Engineer: The target is a transposase-like protein from Lactobacillales, possibly just one domain of it: MTMQKHSSELNYARSSVYSLRYHLILVTKYRRDVLIGDIKTELEELLKSMTEQFSGKIIEINIMPDHVHMLIDASPKHSISSMMKGYKGVSARMLFMHHPEIKEKLCGGHLWQPSYFACTVSERSEDMIREYIIKQKKSKGKI

The starting nanobody, numbered sequentially along its chain, is: DVQLQASGGGSVQAGGSLRLSCVASQNGVLKFNAGWYRQVPGSQRERVALIRYTSTSYAGSVEGRFTISRDNAKNSIYLQMNNLKPEDSAVYYCRAEFWGEYWGQGTQVTVSS

Structure prediction before any mutation:
């Protein structure tokens, strides 16, 4: 059982310890302003539920009318590409079904741009990690 | 693996009531698009009631007698069936759509005169 801490959060599983945080951005097709009102409310719940099914948690989310900006705490069991495919596919299917007025702005049946942004987020800098690795080599290479 | 488990069927006299339950093995599965279907041997499975994120709908033959509901904390949906008629006799299945399509095993409802 793993307890997540705020500022240097680690996840503890039976055979692993990890901190996998991703900064993810989805943009609506043609940047249409459709993510408002009841659509926005359902989308937030969909994304939260999807993230939990991927064994992760949304840390922060901001849904603007034409894009979603989120920081997630992810599991190593699921790739970014599979999570993004799920986020896009499930949310589009449910939102078009429940809010058919979206089709007035998006008649082609696509809610999202095909592309996405994803970046890892860490408290540790690349330089800190490089220095640690270099120190391990020097310790073993003495002689 | 997502599994749905339906229960609460049984035998009842016409005019009686039953409450069906369906529980999902994972969170979120019943939250957005779920429902109840029924099937009489030799017939196609037919929609009885749907519950979406914020709305419900019913087949005309059950409207006013049946009520679908959801308890997200228990990962469950329910079908309250009142004023039951012999033609309501069937196997009742719960269904959900989320990542994929999921069906329960079914629960038998038998209404006698």
């Amino acid at each position: 059982m793993t307890m997540q801490k705020h500022s240097s959060e680690l996840n503890y599983a039976r055979s692993s310890v990890y901190s996998l945080r991703y900064h993810l951005i989805l943009v609506t097709k043609y940047r249409r302003d459709v993510l408002i009102g009841d659509i926005k409310t359902e989308l937030e719940e969909l994304l939260k539920s999807m993230t939990e099914q991927f064994s992760g948690k949304i840390i922060e989310i901001n849904i603007m009318p034409d894009h979603v900006h989120m920081l997630i705490d992810a599991s190593p069991k699921h790739s970014i590409s599979s999570m993004m495919k799920g986020y896009k596919g499930v949310s589009a299917r449910m939102l078009f079904m429940h809010h058919p007025e979206i089709k007035e702005k998006l008649c082609g049946g696509h809610l999202w741009q095909p592309s996405y942004f994803a970046c890892t987020v860490s408290e540790r800098s690349e330089d800190m990690i490089r220095e640690y690795i270099i120190k391990q080599k020097k310790s073993k290479g003495k002689i | 693996d997502v599994q749905l488990q339906a229960s609460g069927g049984g035998s009842v006299q016409a005019g009686g009531s039953l409450r069906l339950s369906c529980v999902a093995s994972q969170n979120g599965v019943l939250k957005f698009n779920a429902g109840w279907y029924r099937q009489v041997p030799g017939s196609q499975r037919e929609r009885v009631a749907l519950i979406r994120y914020t709305s419900t709908s019913y087949a005309g033959s059950v409207e006013g007698r049946f009520t679908i509901s959801r308890d997200n904390a228990k990962n469950s949906i329910y079908l309250q069936m009142n004023n039951l008629k012999p033609e309501d006799s069937a196997v009742y299945y719960c269904r959900a759509e989320f990542w994929g399509e999921y069906w329960g095993q079914g629960t038998q409802v038998t209404v006698s005169s």

All structures and binding outcomes here are computed, not measured. How does K31I/W99F fare?

Analyst: It is computed to be strongly unfavorable. In the baseline, K31 in CDR1 forms a salt bridge with the target's E45, while W99 in CDR3 lies against target M50, G86 and V90. Isoleucine removes the charge and phenylalanine shrinks the ring. The variant has no reliable placement on the target, and either substitution could be responsible.

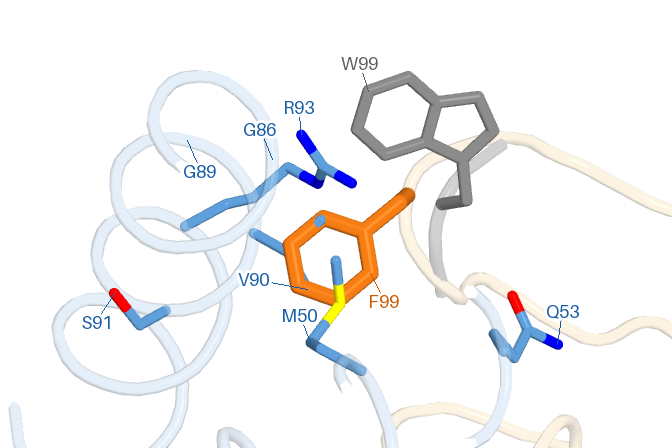
W99F overlaid on the baseline pose near M50, G86 and V90, with the old side chain gray, the new one orange and target residues blue. Each close-up shows one of several predicted models, with close polar atoms joined by dashes; the discussion ignores those that don't recur across predictions.

Engineer: What about G28Y/F32Y, both in CDR1?

Analyst: The calculation heavily disfavors it. Binder G28 only grazes target S49, whereas F32 nestles among target E42, E45, L46, S49 and M94. Added bulk at either position might crowd the loop, but the variant's pose is too uncertain to show new contacts.

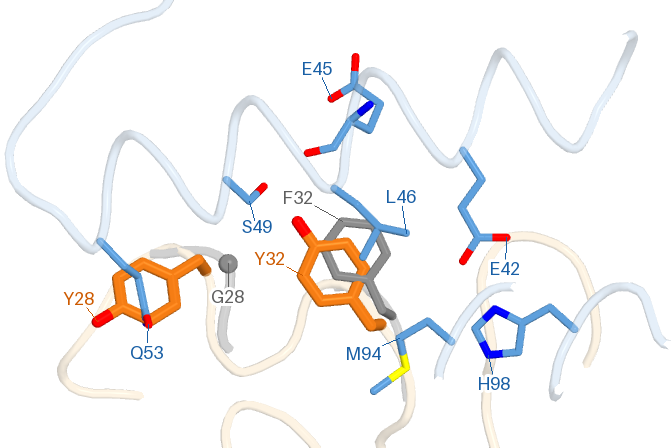
G28Y/F32Y overlaid on the baseline pose near target E45, L46, S49 and Q53.

Engineer: And F32T/W99Y?

Analyst: This pair is computed to be very unfavorable, with no dependable binding mode. Threonine strips the ring from binder position 32, and tyrosine puts a hydroxyl near the target's nonpolar M50 and V90. Both could weaken hydrophobic packing.

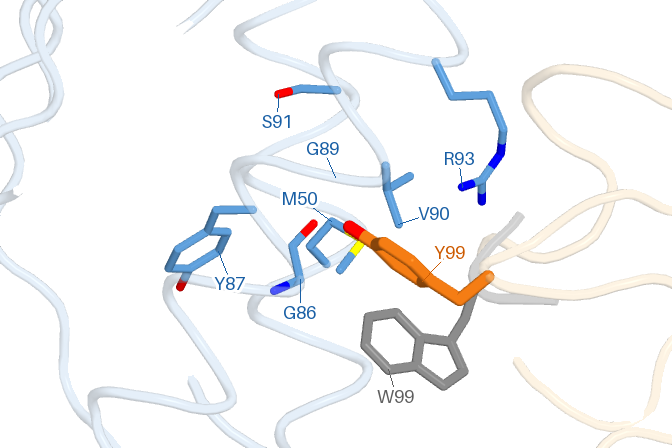
W99Y overlaid on the baseline pose near target M50, G86 and V90.

Engineer: What does R52Q/Y53Q do in CDR2?

Analyst: It is strongly disfavored by the calculation. Binder R52 rests against target M97 and H98, and Y53 against target E42 and E45. Glutamines offer less surface for those contacts, which may be why the model cannot settle on a pose.

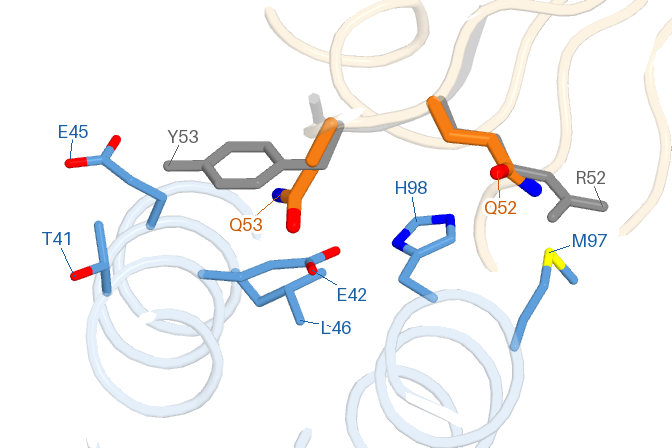
R52Q/Y53Q overlaid on the baseline pose near target E42, E45, M97 and H98.

Engineer: How about R52F/E97T?

Analyst: The computed effect is severely unfavorable. Binder E97, in CDR3, pairs with target R93 and touches M94, and threonine cannot make that salt bridge. Phenylalanine meanwhile replaces a flexible, charged arginine with a rigid ring. The placement becomes unreliable, and the two effects cannot be separated.

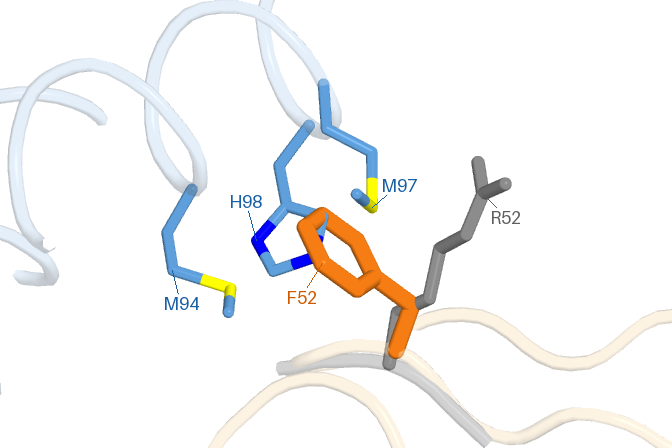
R52F overlaid on the baseline pose near target M94, M97 and H98.

Engineer: What happens with K31R/F32T?

Analyst: The calculation disfavors it by a wide margin and gives no trustworthy pose. Arginine could in principle still pair with target E45, so suspicion falls on the lost ring at binder position 32, though this variant does not isolate it.

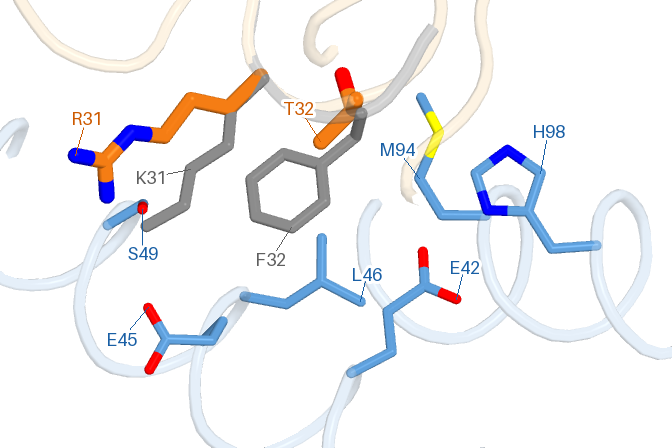
K31R/F32T overlaid on the baseline pose near target E45, L46 and S49.

Engineer: And S55R alone?

Analyst: It is computed to be favorable and becomes the baseline. The serine in CDR2 has no steady target contact, and the arginine only brushes target H98. Elsewhere, the backbone of binder N27 replaces Q26 in hydrogen bonding to target Q53, K31 settles against target E45, and N33 leaves target M97. These shifts do not clearly explain the gain.

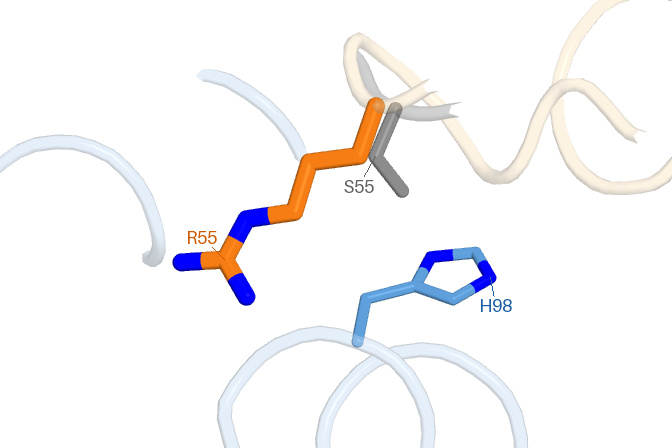
S55R beside target H98.

Engineer: With R55 in place, what does E97Y do?

Analyst: The result is computed to be strongly unfavorable, leaving the pose uncertain. Tyrosine is bulkier than glutamate and has no charge to offer target R93. Since this is the only substitution, binder E97 appears important, probably for its salt bridge.

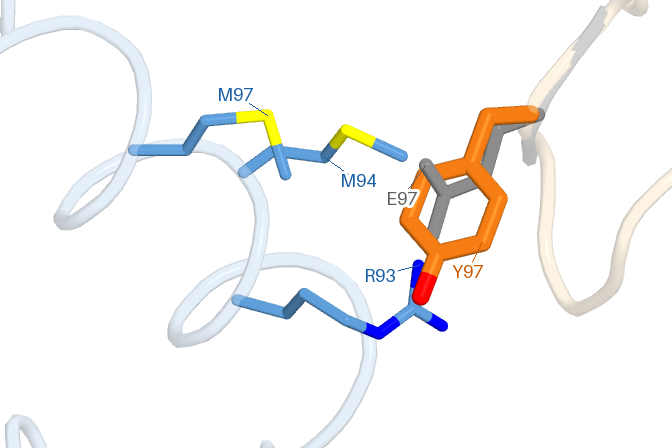
E97Y overlaid on the baseline pose near target R93, M94 and M97.

Engineer: How does F32I fare?

Analyst: The calculation sharply disfavors it and finds no convincing placement. Isoleucine is hydrophobic too, but it is branched and smaller than the ring lying against target E42, E45, L46 and S49. Hydrophobicity alone seems insufficient here.

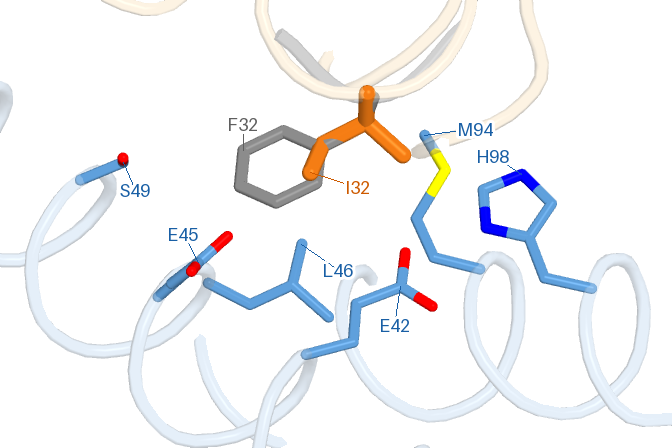
F32I overlaid on the baseline pose near target E42, E45, L46 and S49.

Engineer: What about Y53H/F98S?

Analyst: Together they are computed to be highly unfavorable. Binder Y53 hydrogen bonds to target E45 in this baseline, and F98 in CDR3 covers target S49, M50, Q53 and V90. Histidine has less reach than tyrosine, and serine would leave that patch largely bare. Either could explain the loss of a defined pose.

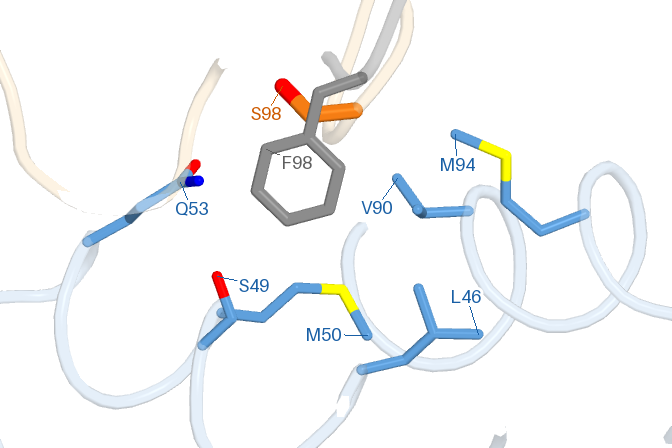
F98S near target S49, M50, Q53 and V90.

Engineer: And N33L/W99F?

Analyst: This variant is strongly disfavored by the calculation, with no reliable pose. Binder N33 touches target M94, while W99 now spans target M50, F54, G86 and V90 and hydrogen bonds to Q53. Phenylalanine lacks tryptophan's breadth and ring NH, but the leucine may also be at fault.

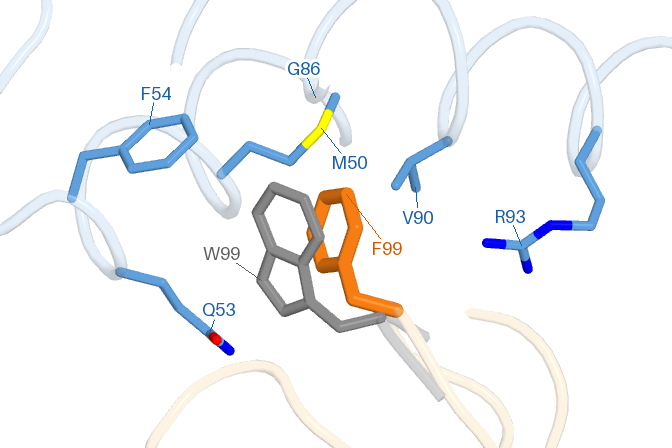
W99F overlaid on the baseline pose near target M50, Q53, F54 and V90.

Engineer: What comes of F32S/F98I?

Analyst: It is computed to be very unfavorable. It removes both binder rings that flank target S49, and the smaller replacements probably cannot cover the same stretch of helix. The model no longer places the nanobody with any certainty.

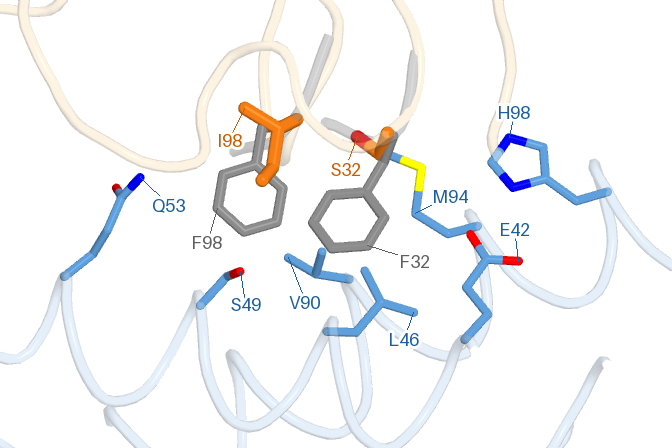
F32S/F98I overlaid on the baseline pose near target L46, S49, Q53 and V90.

Engineer: How about Y53F/T54R?

Analyst: The calculation favors it, so both substitutions carry forward. Binder F53 gives up the hydrogen bond to target E45 and the contact with H98, but stays against E42 and E45 and adds T41. R54 skims target T41, where threonine made no steady contact. Binder R55 gains a salt bridge with target D38, and Q26 meets target Q53. The hydroxyl seems dispensable, and positive charge may suit this acidic edge, though neither substitution is isolated.

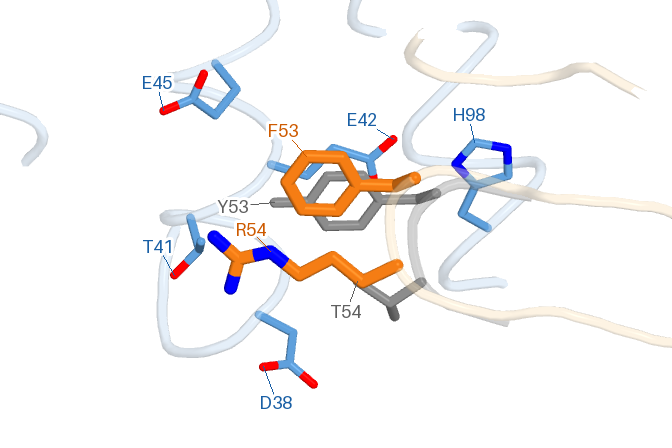
Y53F/T54R near target D38, T41, E42 and E45.

Engineer: What does F32Y do by itself?

Analyst: Its computed effect is strongly unfavorable, and the pose becomes unreliable. The only addition is a hydroxyl on the ring beside target E45, L46 and S49. Together with F32I, this suggests a snug site that needs a flat ring and has no room for a polar tip.

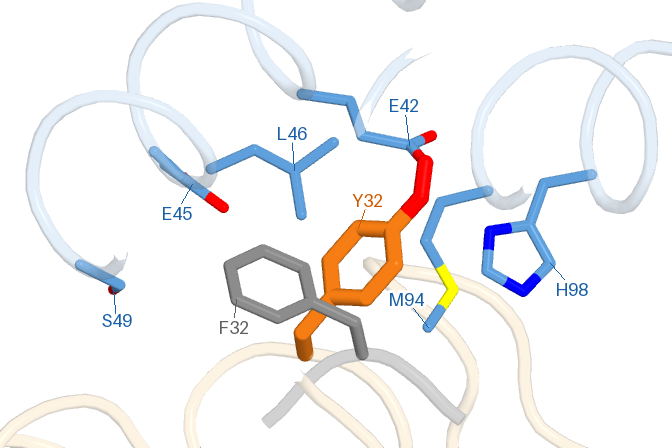
F32Y near target E42, E45, L46 and S49.

Engineer: And F32L/R55L?

Analyst: The calculation heavily disfavors the pair and gives no credible placement. Binder position 32 again loses its ring. Leucine at 55 also cannot reproduce arginine's salt bridge with target D38 or its hydrogen bond to the backbone of target H98. Both losses may matter.

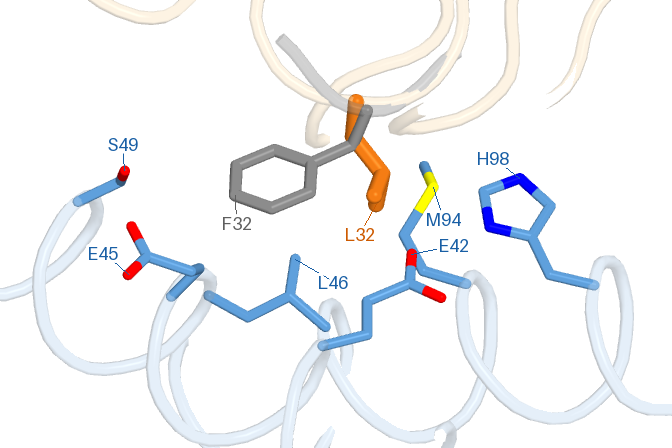
F32L overlaid on the baseline pose near target E42, E45, L46 and S49.

Engineer: What about G28N/N33D?

Analyst: It is computed to be favorable and becomes the baseline. Where glycine only grazed target Q53, binder N28 lies against target S49 and hydrogen bonds to S49 and E52. D33 keeps the contact with target M94 and gains a hydrogen bond to H98. Binder Q26 leaves target Q53, and F32 loses its backbone hydrogen bond to target H98. The new polar contacts plausibly outweigh those losses, though the credit cannot be divided.

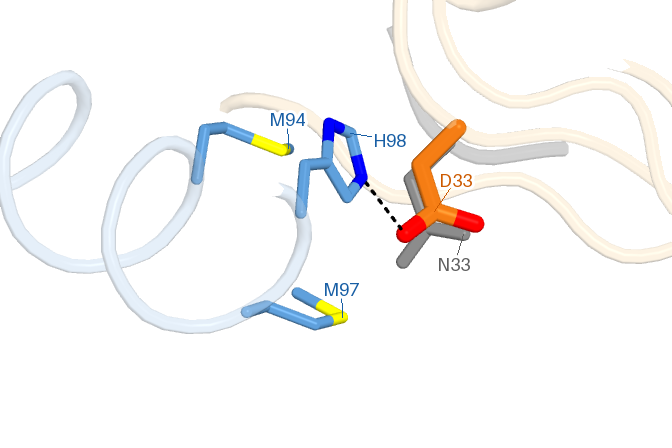
N33D near target M94, M97 and H98.

Engineer: Which design is best overall?

Analyst: The one combining G28N/N33D/Y53F/T54R/S55R, which is computed to be far more favorable than the start and has a confidently predicted interface: DVQLQASGGGSVQAGGSLRLSCVASQNNVLKFDAGWYRQVPGSQRERVALIRFRRTSYAGSVEGRFTISRDNAKNSIYLQMNNLKPEDSAVYYCRAEFWGEYWGQGTQVTVSS

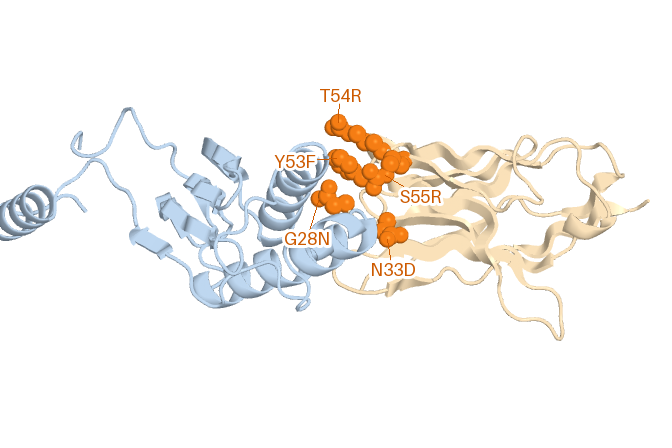
The whole final complex, with the target pale blue, the binder pale orange and side chains that differ from the start as orange spheres.

Engineer: What does this target want from a binder?

Analyst: The predictions favor aromatic rings against its helices, with polar partners around them. The clearest preferences are binder F32, against target E45, L46 and S49, and binder E97, paired with target R93. Binder F98 and W99 cover target M50 and V90, and both bond to target R93 through their backbones. Binder K31 pairs with target E45, and R52 lies along target M97 and H98. Those four binder residues change only in pairs, so their individual importance is less certain.

At the rim, the predictions favor small hydrogen-bonding side chains at binder positions 28 and 33, a ring at 53, and arginines at 54 and 55. In the final model, R55 bonds to the backbone of target H98 and no longer shows the salt bridge with target D38. The substitutions to avoid are those that shrink or hydroxylate F32 or remove the acid at 97, and shrinking the CDR3 rings also looks risky.